# Side-chain changes in a nanobody against FliJ

The target is FliJ, a protein of the bacterial flagellar export apparatus. The site is almost entirely helical, with a mix of hydrophobic, polar and charged side chains.

Target sequence: MNRAELDSLSTQIDRLSRLSRAQNALAKCQRSGDLAGQLQYLQIVADCRLGLAKSPAERAKWAQTHRDAQKIIDESGFQWRGNRLVDPARESERAGAKAKAFGSRVAQFQALRGEIMASLAKAKTAGDRDAVQEILRARDALTESAQAAGLRLVGTRFALARG

Starting nanobody (VHH): QVQLVETGGGLVQAGGSLRLSCATSGFIFSLYNMGWYRQAPGKERELVASINRKGTPYYADSVKGRFTISRDNAKNTISLEMNSLKPDDTAVYYCNIEGNYYGGPDNWGQGTQVTVSS

Predicted starting complex, target first:
Amino acid sequence: MNRAELDSLSTQIDRLSRLSRAQNALAKCQRSGDLAGQLQYLQIVADCRLGLAKSPAERAKWAQTHRDAQKIIDESGFQWRGNRLVDPARESERAGAKAKAFGSRVAQFQALRGEIMASLAKAKTAGDRDAVQEILRARDALTESAQAAGLRLVGTRFALARG
Amino acid sequence: QVQLVETGGGLVQAGGSLRLSCATSGFIFSLYNMGWYRQAPGKERELVASINRKGTPYYADSVKGRFTISRDNAKNTISLEMNSLKPDDTAVYYCNIEGNYYGGPDNWGQGTQVTVSS
Repeated sequence: MNRAELDSLSTQIDRLSRLSRAQNALAKCQRSGDLAGQLQYLQIVADCRLGLAKSPAERAKWAQTHRDAQKIIDESGFQWRGNRLVDPARESERAGAKAKAFGSRVAQFQALRGEIMASLAKAKTAGDRDAVQEILRARDALTESAQAAGLRLVGTRFALARG
Repeated sequence: QVQLVETGGGLVQAGGSLRLSCATSGFIFSLYNMGWYRQAPGKERELVASINRKGTPYYADSVKGRFTISRDNAKNTISLEMNSLKPDDTAVYYCNIEGNYYGGPDNWGQGTQVTVSS
């Protein structure tokens, strides 16, 4: 096999690899309802299919698919953020849901810590040295669990662990 | 999420007619070729008819002349009008994106049962 044949084979292998990855990404976007990602990866699929096409009719089909997807992108309000096409409304909704879930987790750890500290105060007042020791162990275990969940203790309150 | 909901099946006598409908969501319908498929008990799913983005149909030989596929890009639907039904047409009918060359997942719906009695 001469150099020109090796280069042509390498190009087709790269194109098939890129197609496979784009098809997988398209499928993932379809499962998650990510319409912006569907457009992005359908264009990549169309690009790859165009380079693999063996007939003028097949070339025309994939070129048209790419152009029609681009027209929808241009009219959509979708935005490029790095190498990803995103729907800002969908990203805003997902960020809000993530923030809400995080706040709920903080509130749960905070409530448990309050109960532990109230029990500690009662055990100290009663002079129950064994109970004090057990409650301090529970306090430390809660702090470790919170750290595993991505939180840190700042004074008496849990917050997001930051670098 | 891609959804495909088939309706319009039923029990019909040989020679009768049915119209199937497929409601779709979760993908940009106008960018895809669509197809109707069927699966009889103990057999593999087979393509019955397809329709490209511009509305050009294709039919399997076994249904050509009896079935008509259509699409409505404004409503994101495809339909299959079935005339002159035969007992051999008895199957569960499914709609989907045509083939895998568009890279989408095979998201099959529940299908709609068509039973043709003698």

All structures and outcomes here are computational predictions, and none comes from an assay. Numbering is sequential along each chain, without antibody conventions.

At the start, the binder's CDR1 sets I28 and L31 against a largely hydrophobic patch that includes target L39, L42 and I72. In CDR2, R53 pairs with target D68, while CDR3 rests on target A27, Q30 and W62. Each variant is built on the best design so far, the incumbent, and compared with it.

## F27L

F27L is predicted to be damaging. The CDR1 phenylalanine only grazes target L35 and Q38, yet with leucine the complex has no reliable pose. The ring may support the loop's own shape, which a smaller aliphatic group would do less well. The starting design stays.

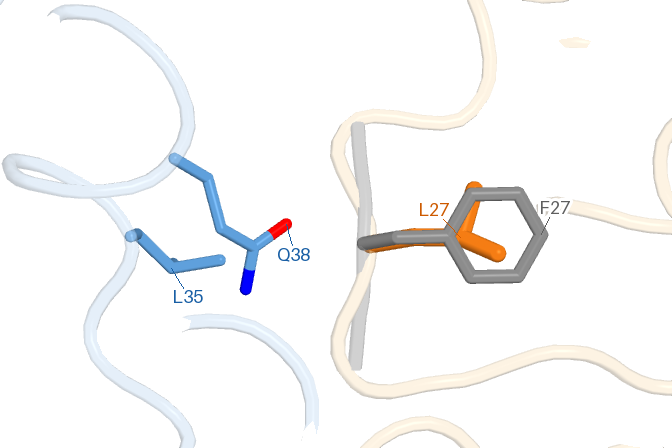
F27L near target L35 and Q38, with the old side chain gray, the new one orange and target residues blue, as in the other close-ups. Dashes in these pictures mark polar contacts in a single prediction; the description keeps to bonds found in a majority of the models.

## G26L and Y101T

Together, G26L and Y101T are predicted to be severely damaging, and are dropped. In the incumbent, the G26 backbone hydrogen-bonds to target Q38, while Y101 in CDR3 hydrogen-bonds to target K61 and lies against W62. The variant cannot be placed with confidence. Leucine could restrict CDR1 and threonine could be too short for K61, but the effects cannot be separated.

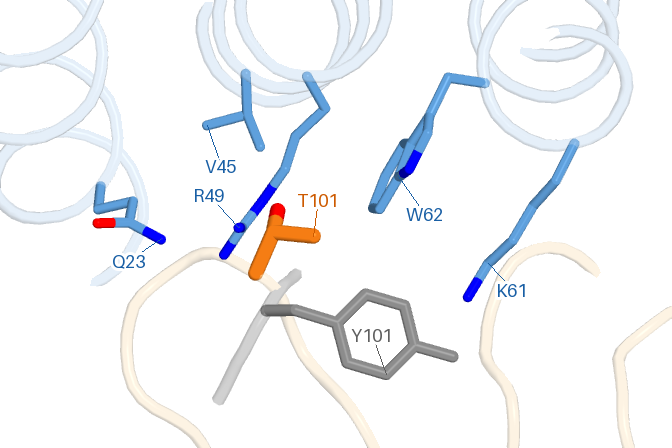
Y101T, with the variant laid onto the earlier design's pose, beside target Q23, V45, R49, K61 and W62.

## N100G

The prediction for N100G is damaging, so asparagine stays. This CDR3 residue has only marginal contact with target Q23 and R49, but glycine leaves the pose uncertain. The contacts explain little here, though extra loop flexibility is one possibility.

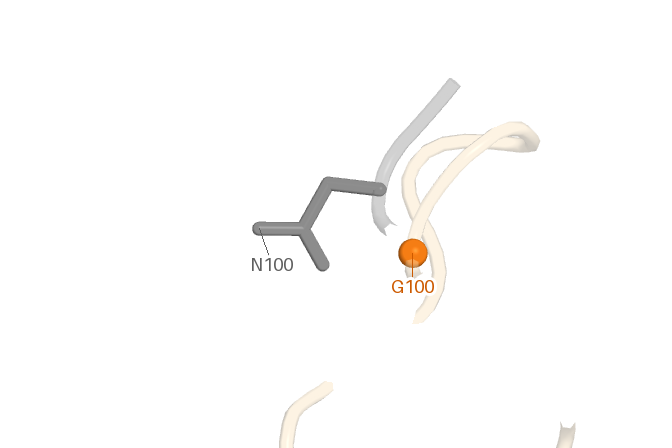
N100G, with no target residue close enough to be drawn.

## E98D and Y101D

E98D with Y101D is predicted to be strongly advantageous, making this variant the incumbent. Position 98 in CDR3 has no stable target contact with either acid. At 101, aspartate replaces tyrosine's hydrogen bond to target K61 with a salt bridge, keeps the contact with W62, and adds a backbone hydrogen bond to R49.

Nearby, binder Y102 now packs against target L42 and T65. Binder I28 trades target I72 for L35, and R53 loses its packing on D68 while keeping the salt bridge. An acid between two basic target residues is the likeliest source of the gain, although E98D may contribute.

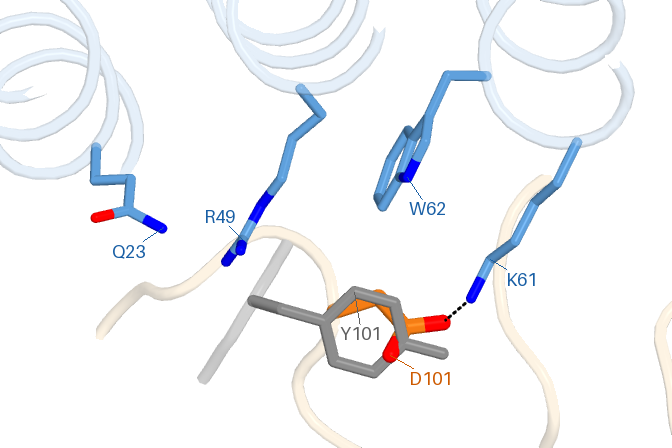
Y101D among target Q23, R49, K61 and W62.

## S30P

S30P is predicted to be advantageous and is carried forward. Serine and proline both merely brush target I72, so no new contact accounts for the result. Proline restricts the backbone and may hold CDR1 in a shape that suits the site.

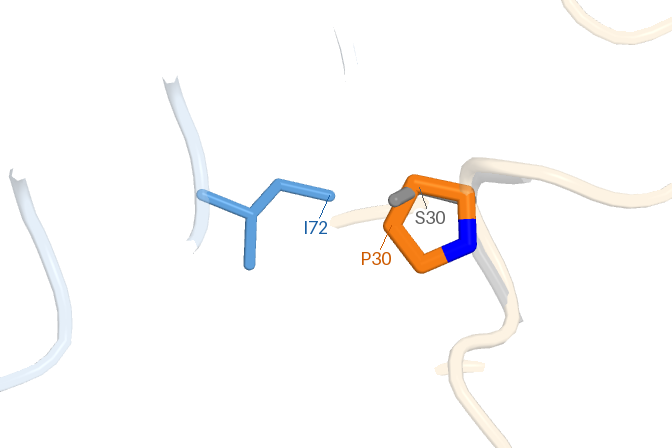
S30P next to target I72.

## D101A

D101A comes out as severely damaging in the prediction, and aspartate is retained. Alanine preserves both the backbone hydrogen bond to target R49 and the packing against W62, but loses the K61 salt bridge. With so much else intact, this single change points to the carboxylate as the valuable part of binder residue 101.

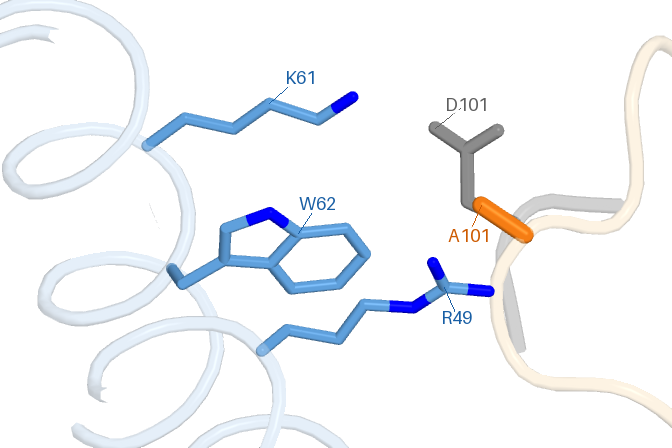
D101A beside target R49, K61 and W62.

## P105D

P105D is predicted to be advantageous, and joins D98, D101 and P30 in the incumbent. The CDR3 proline rests against target A27, whereas aspartate forms a salt bridge with target R31. Pairing with that arginine appears to be worth more than a small nonpolar contact.

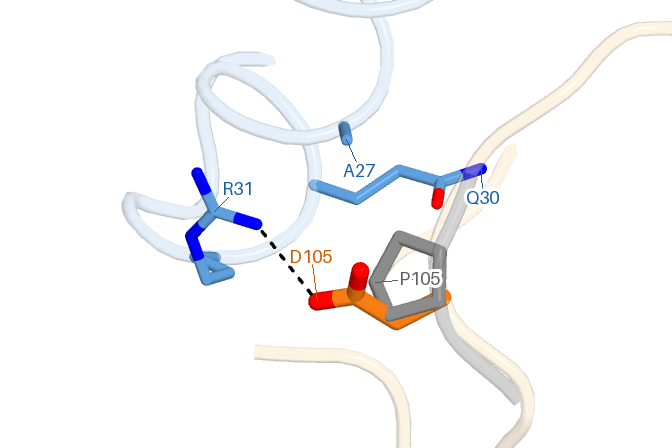
P105D with target A27, Q30 and R31.

## D101W

D101W is predicted to be highly damaging and is discarded. Tryptophan makes no lasting target contact, giving up aspartate's interactions with R49, K61 and W62. Binder Y102 also loses a backbone hydrogen bond to target Q23. The indole cannot supply the charge, and its bulk probably displaces the loop as well.

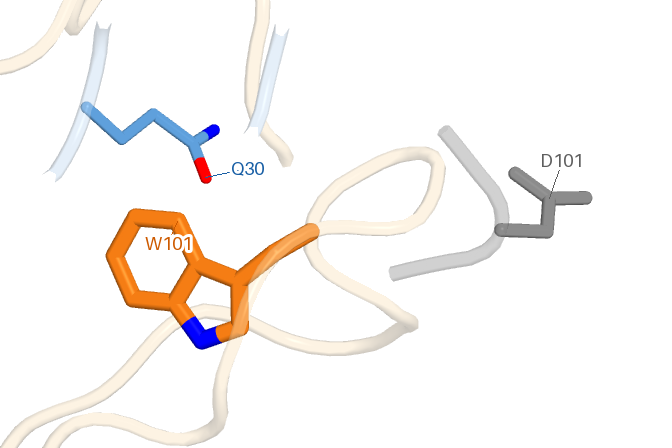
D101W, with the old binder laid onto the new pose and target Q30 drawn.

## I28P and R53N

Combining I28P with R53N is predicted to be very damaging, so neither is kept. Binder I28 had packed against target L35 and L39, while R53 hydrogen-bonded to target T65 and formed a salt bridge with D68. No dependable pose emerges for the variant. Proline offers less hydrophobic reach, and asparagine is short and uncharged, so either change or both could be responsible.

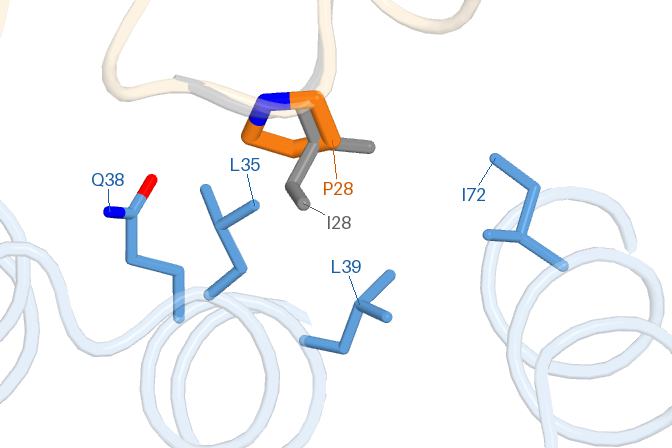
I28P, with the variant laid onto the earlier design's pose, near target L35, Q38, L39 and I72.

## D101L

With D101L, the predicted effect is severely damaging, and the incumbent stands. Leucine resembles aspartate in its branching but is nonpolar. It loses the interactions with target K61 and R49 and only skims W62, while binder Y102 lets go of target Q23 and T65. Similar shape seems to be no substitute for negative charge.

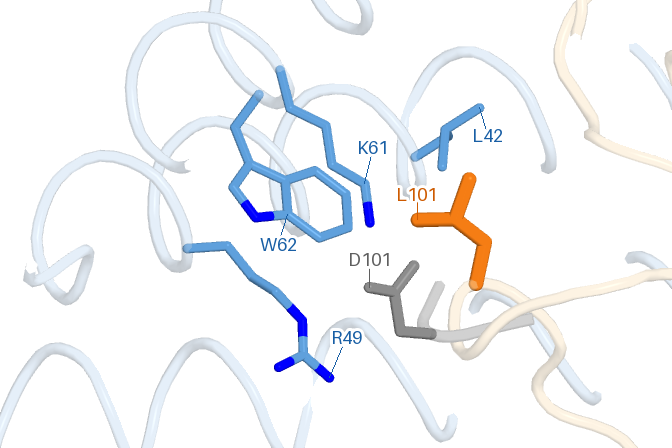
D101L near target L42, R49, K61 and W62.

## L31Y

L31Y is predicted to be heavily damaging, so leucine remains. In the incumbent, this CDR1 side chain nestles among target L42, D68, A69 and I72. With tyrosine, there is no trustworthy pose. A space that fits leucine may be too tight for a longer, rigid ring tipped with a hydroxyl.

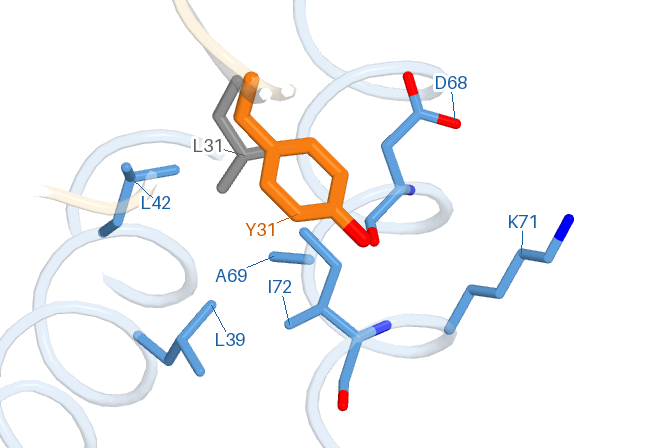
L31Y, with the variant laid onto the earlier design's pose, among target L39, L42, D68, A69, K71 and I72.

## I28V and D105P

The pair I28V and D105P is predicted to be damaging and is set aside. Valine, one carbon smaller than isoleucine, keeps target L39 but loses L35. Restoring proline at binder 105 exchanges the salt bridge with target R31 for packing on A27. That reversal undoes an earlier gain and could explain the result alone, leaving the cost of valine unknown.

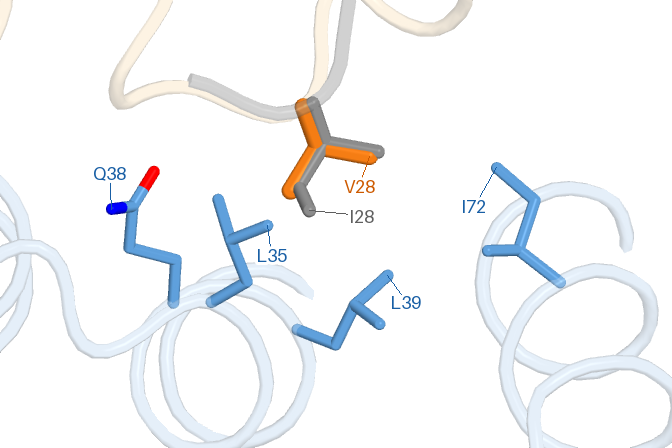
I28V beside target L35, Q38, L39 and I72.

## G104I

Although its effect is a predicted one like the rest, G104I is damaging, and glycine stays. This CDR3 glycine sits lightly against target Q23, A27 and Q30. Isoleucine adds packing on target L26 and Q30, and binder I28 regains target I72. The extra contacts do not explain the decline, but a branched side chain may strain a turn that glycine makes easily.

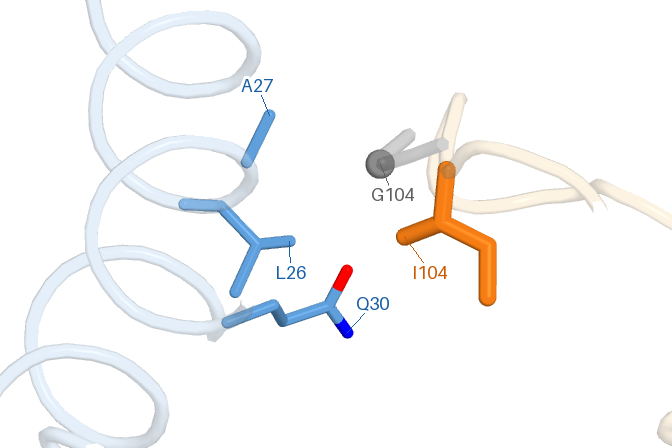
G104I against target L26, A27 and Q30.

## P30R

P30R is predicted to be damaging, leaving proline in place. Arginine packs more fully against target I72, binder I28 also reaches I72, and D101 gains a hydrogen bond to target Q23. However, I28 leaves target L35, binder Y32 loses its hydrogen bond to target Q30, and the backbone bond with Q30 moves from binder Q1 to V2. As with serine, the absence of proline's constraint may let CDR1 sit less favorably.

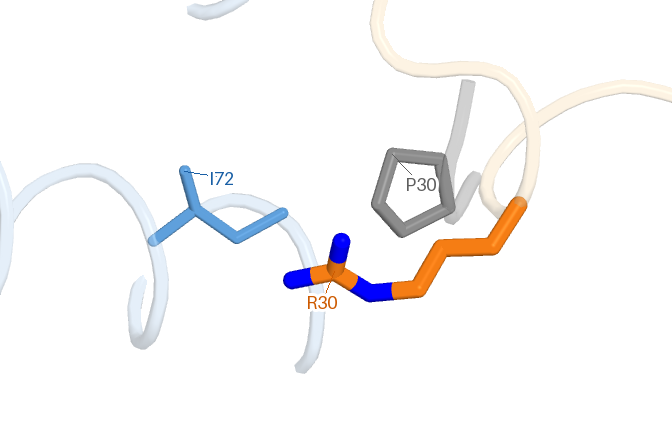
P30R beside target I72.

## F27Q

The model predicts F27Q to be severely damaging, and phenylalanine is kept. The ring makes only glancing contact with target Q30, L35 and Q38, yet glutamine leaves the binder without a convincing pose. Taken with F27L, this suggests that CDR1 relies on a large aromatic residue for its own packing.

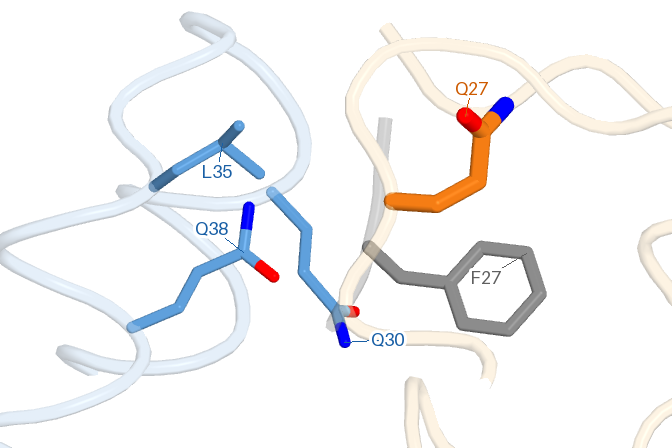
F27Q, with the variant laid onto the earlier design's pose, near target Q30, L35 and Q38.

## G26M and G104Y

G26M plus G104Y is predicted to be very damaging, and both glycines remain. Methionine keeps the backbone hydrogen bond to target Q38 and adds packing on Q30. Tyrosine at 104 finds no steady partner where glycine lay close to the target helix. Binder Q1 loses its backbone bond with target Q30, and Y102 loses target Q23 and L42. A distorted CDR3 would fit the G104I result, but G26M may share the blame.

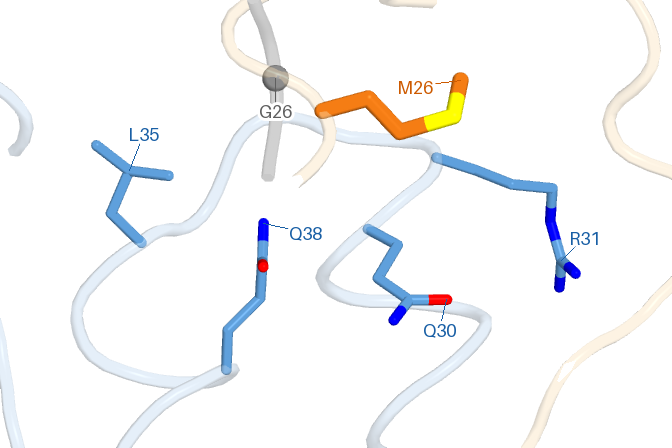
G26M near target Q30, R31, L35 and Q38.

## G103Y

G103Y is predicted to be strongly damaging and is not adopted. The CDR3 glycine just brushes target Q23 and L26, and tyrosine makes similarly faint contact with L26 and Q30. The contacts do not account for so large a drop. The loop may need glycine's backbone freedom here.

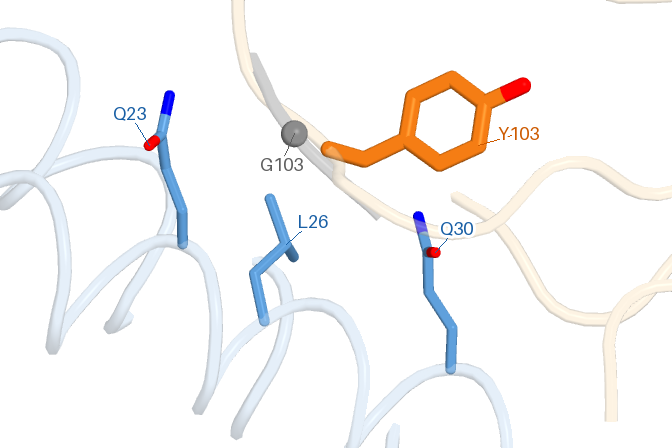
G103Y beside target Q23, L26 and Q30.

## What this target wants from a binder

The best design overall carries S30P, E98D, Y101D and P105D. It is predicted to be strongly advantageous relative to the start, with a confidently modelled interface.

Final sequence: QVQLVETGGGLVQAGGSLRLSCATSGFIFPLYNMGWYRQAPGKERELVASINRKGTPYYADSVKGRFTISRDNAKNTISLEMNSLKPDDTAVYYCNIDGNDYGGDDNWGQGTQVTVSS

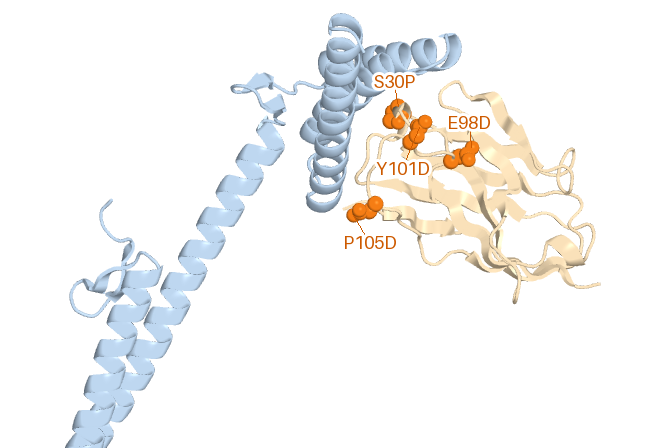
The whole final complex, with the target pale blue, the binder pale orange and side chains that differ from the start as orange spheres.

The predictions favor acidic CDR3 side chains facing the target's basic residues: D101 for K61 and D105 for R31. The evidence is strongest at 101, where alanine, leucine and tryptophan each carry a large predicted cost. Next door, binder Y102 packs against target L42, W62 and T65. D98 is carried along, but its own contribution is unknown.

In CDR1, the modelled interface rests on aliphatic side chains, with I28 against target L35 and L39, and L31 among L42, D68, A69 and I72. Polar support comes from binder R53 with target T65 and D68, Y32 with Q30, and the G26 backbone with Q38. Binder positions 26, 28 and 53 are only changed in pairs, so their requirements are less certain.

The predictions also favor keeping F27, P30, N100, G103 and G104, which hardly touch the target and probably shape the loops. They argue against removing the acid at 101 or 105, enlarging L31 to tyrosine, or replacing the CDR3 glycines with bulky residues, even when that adds contacts.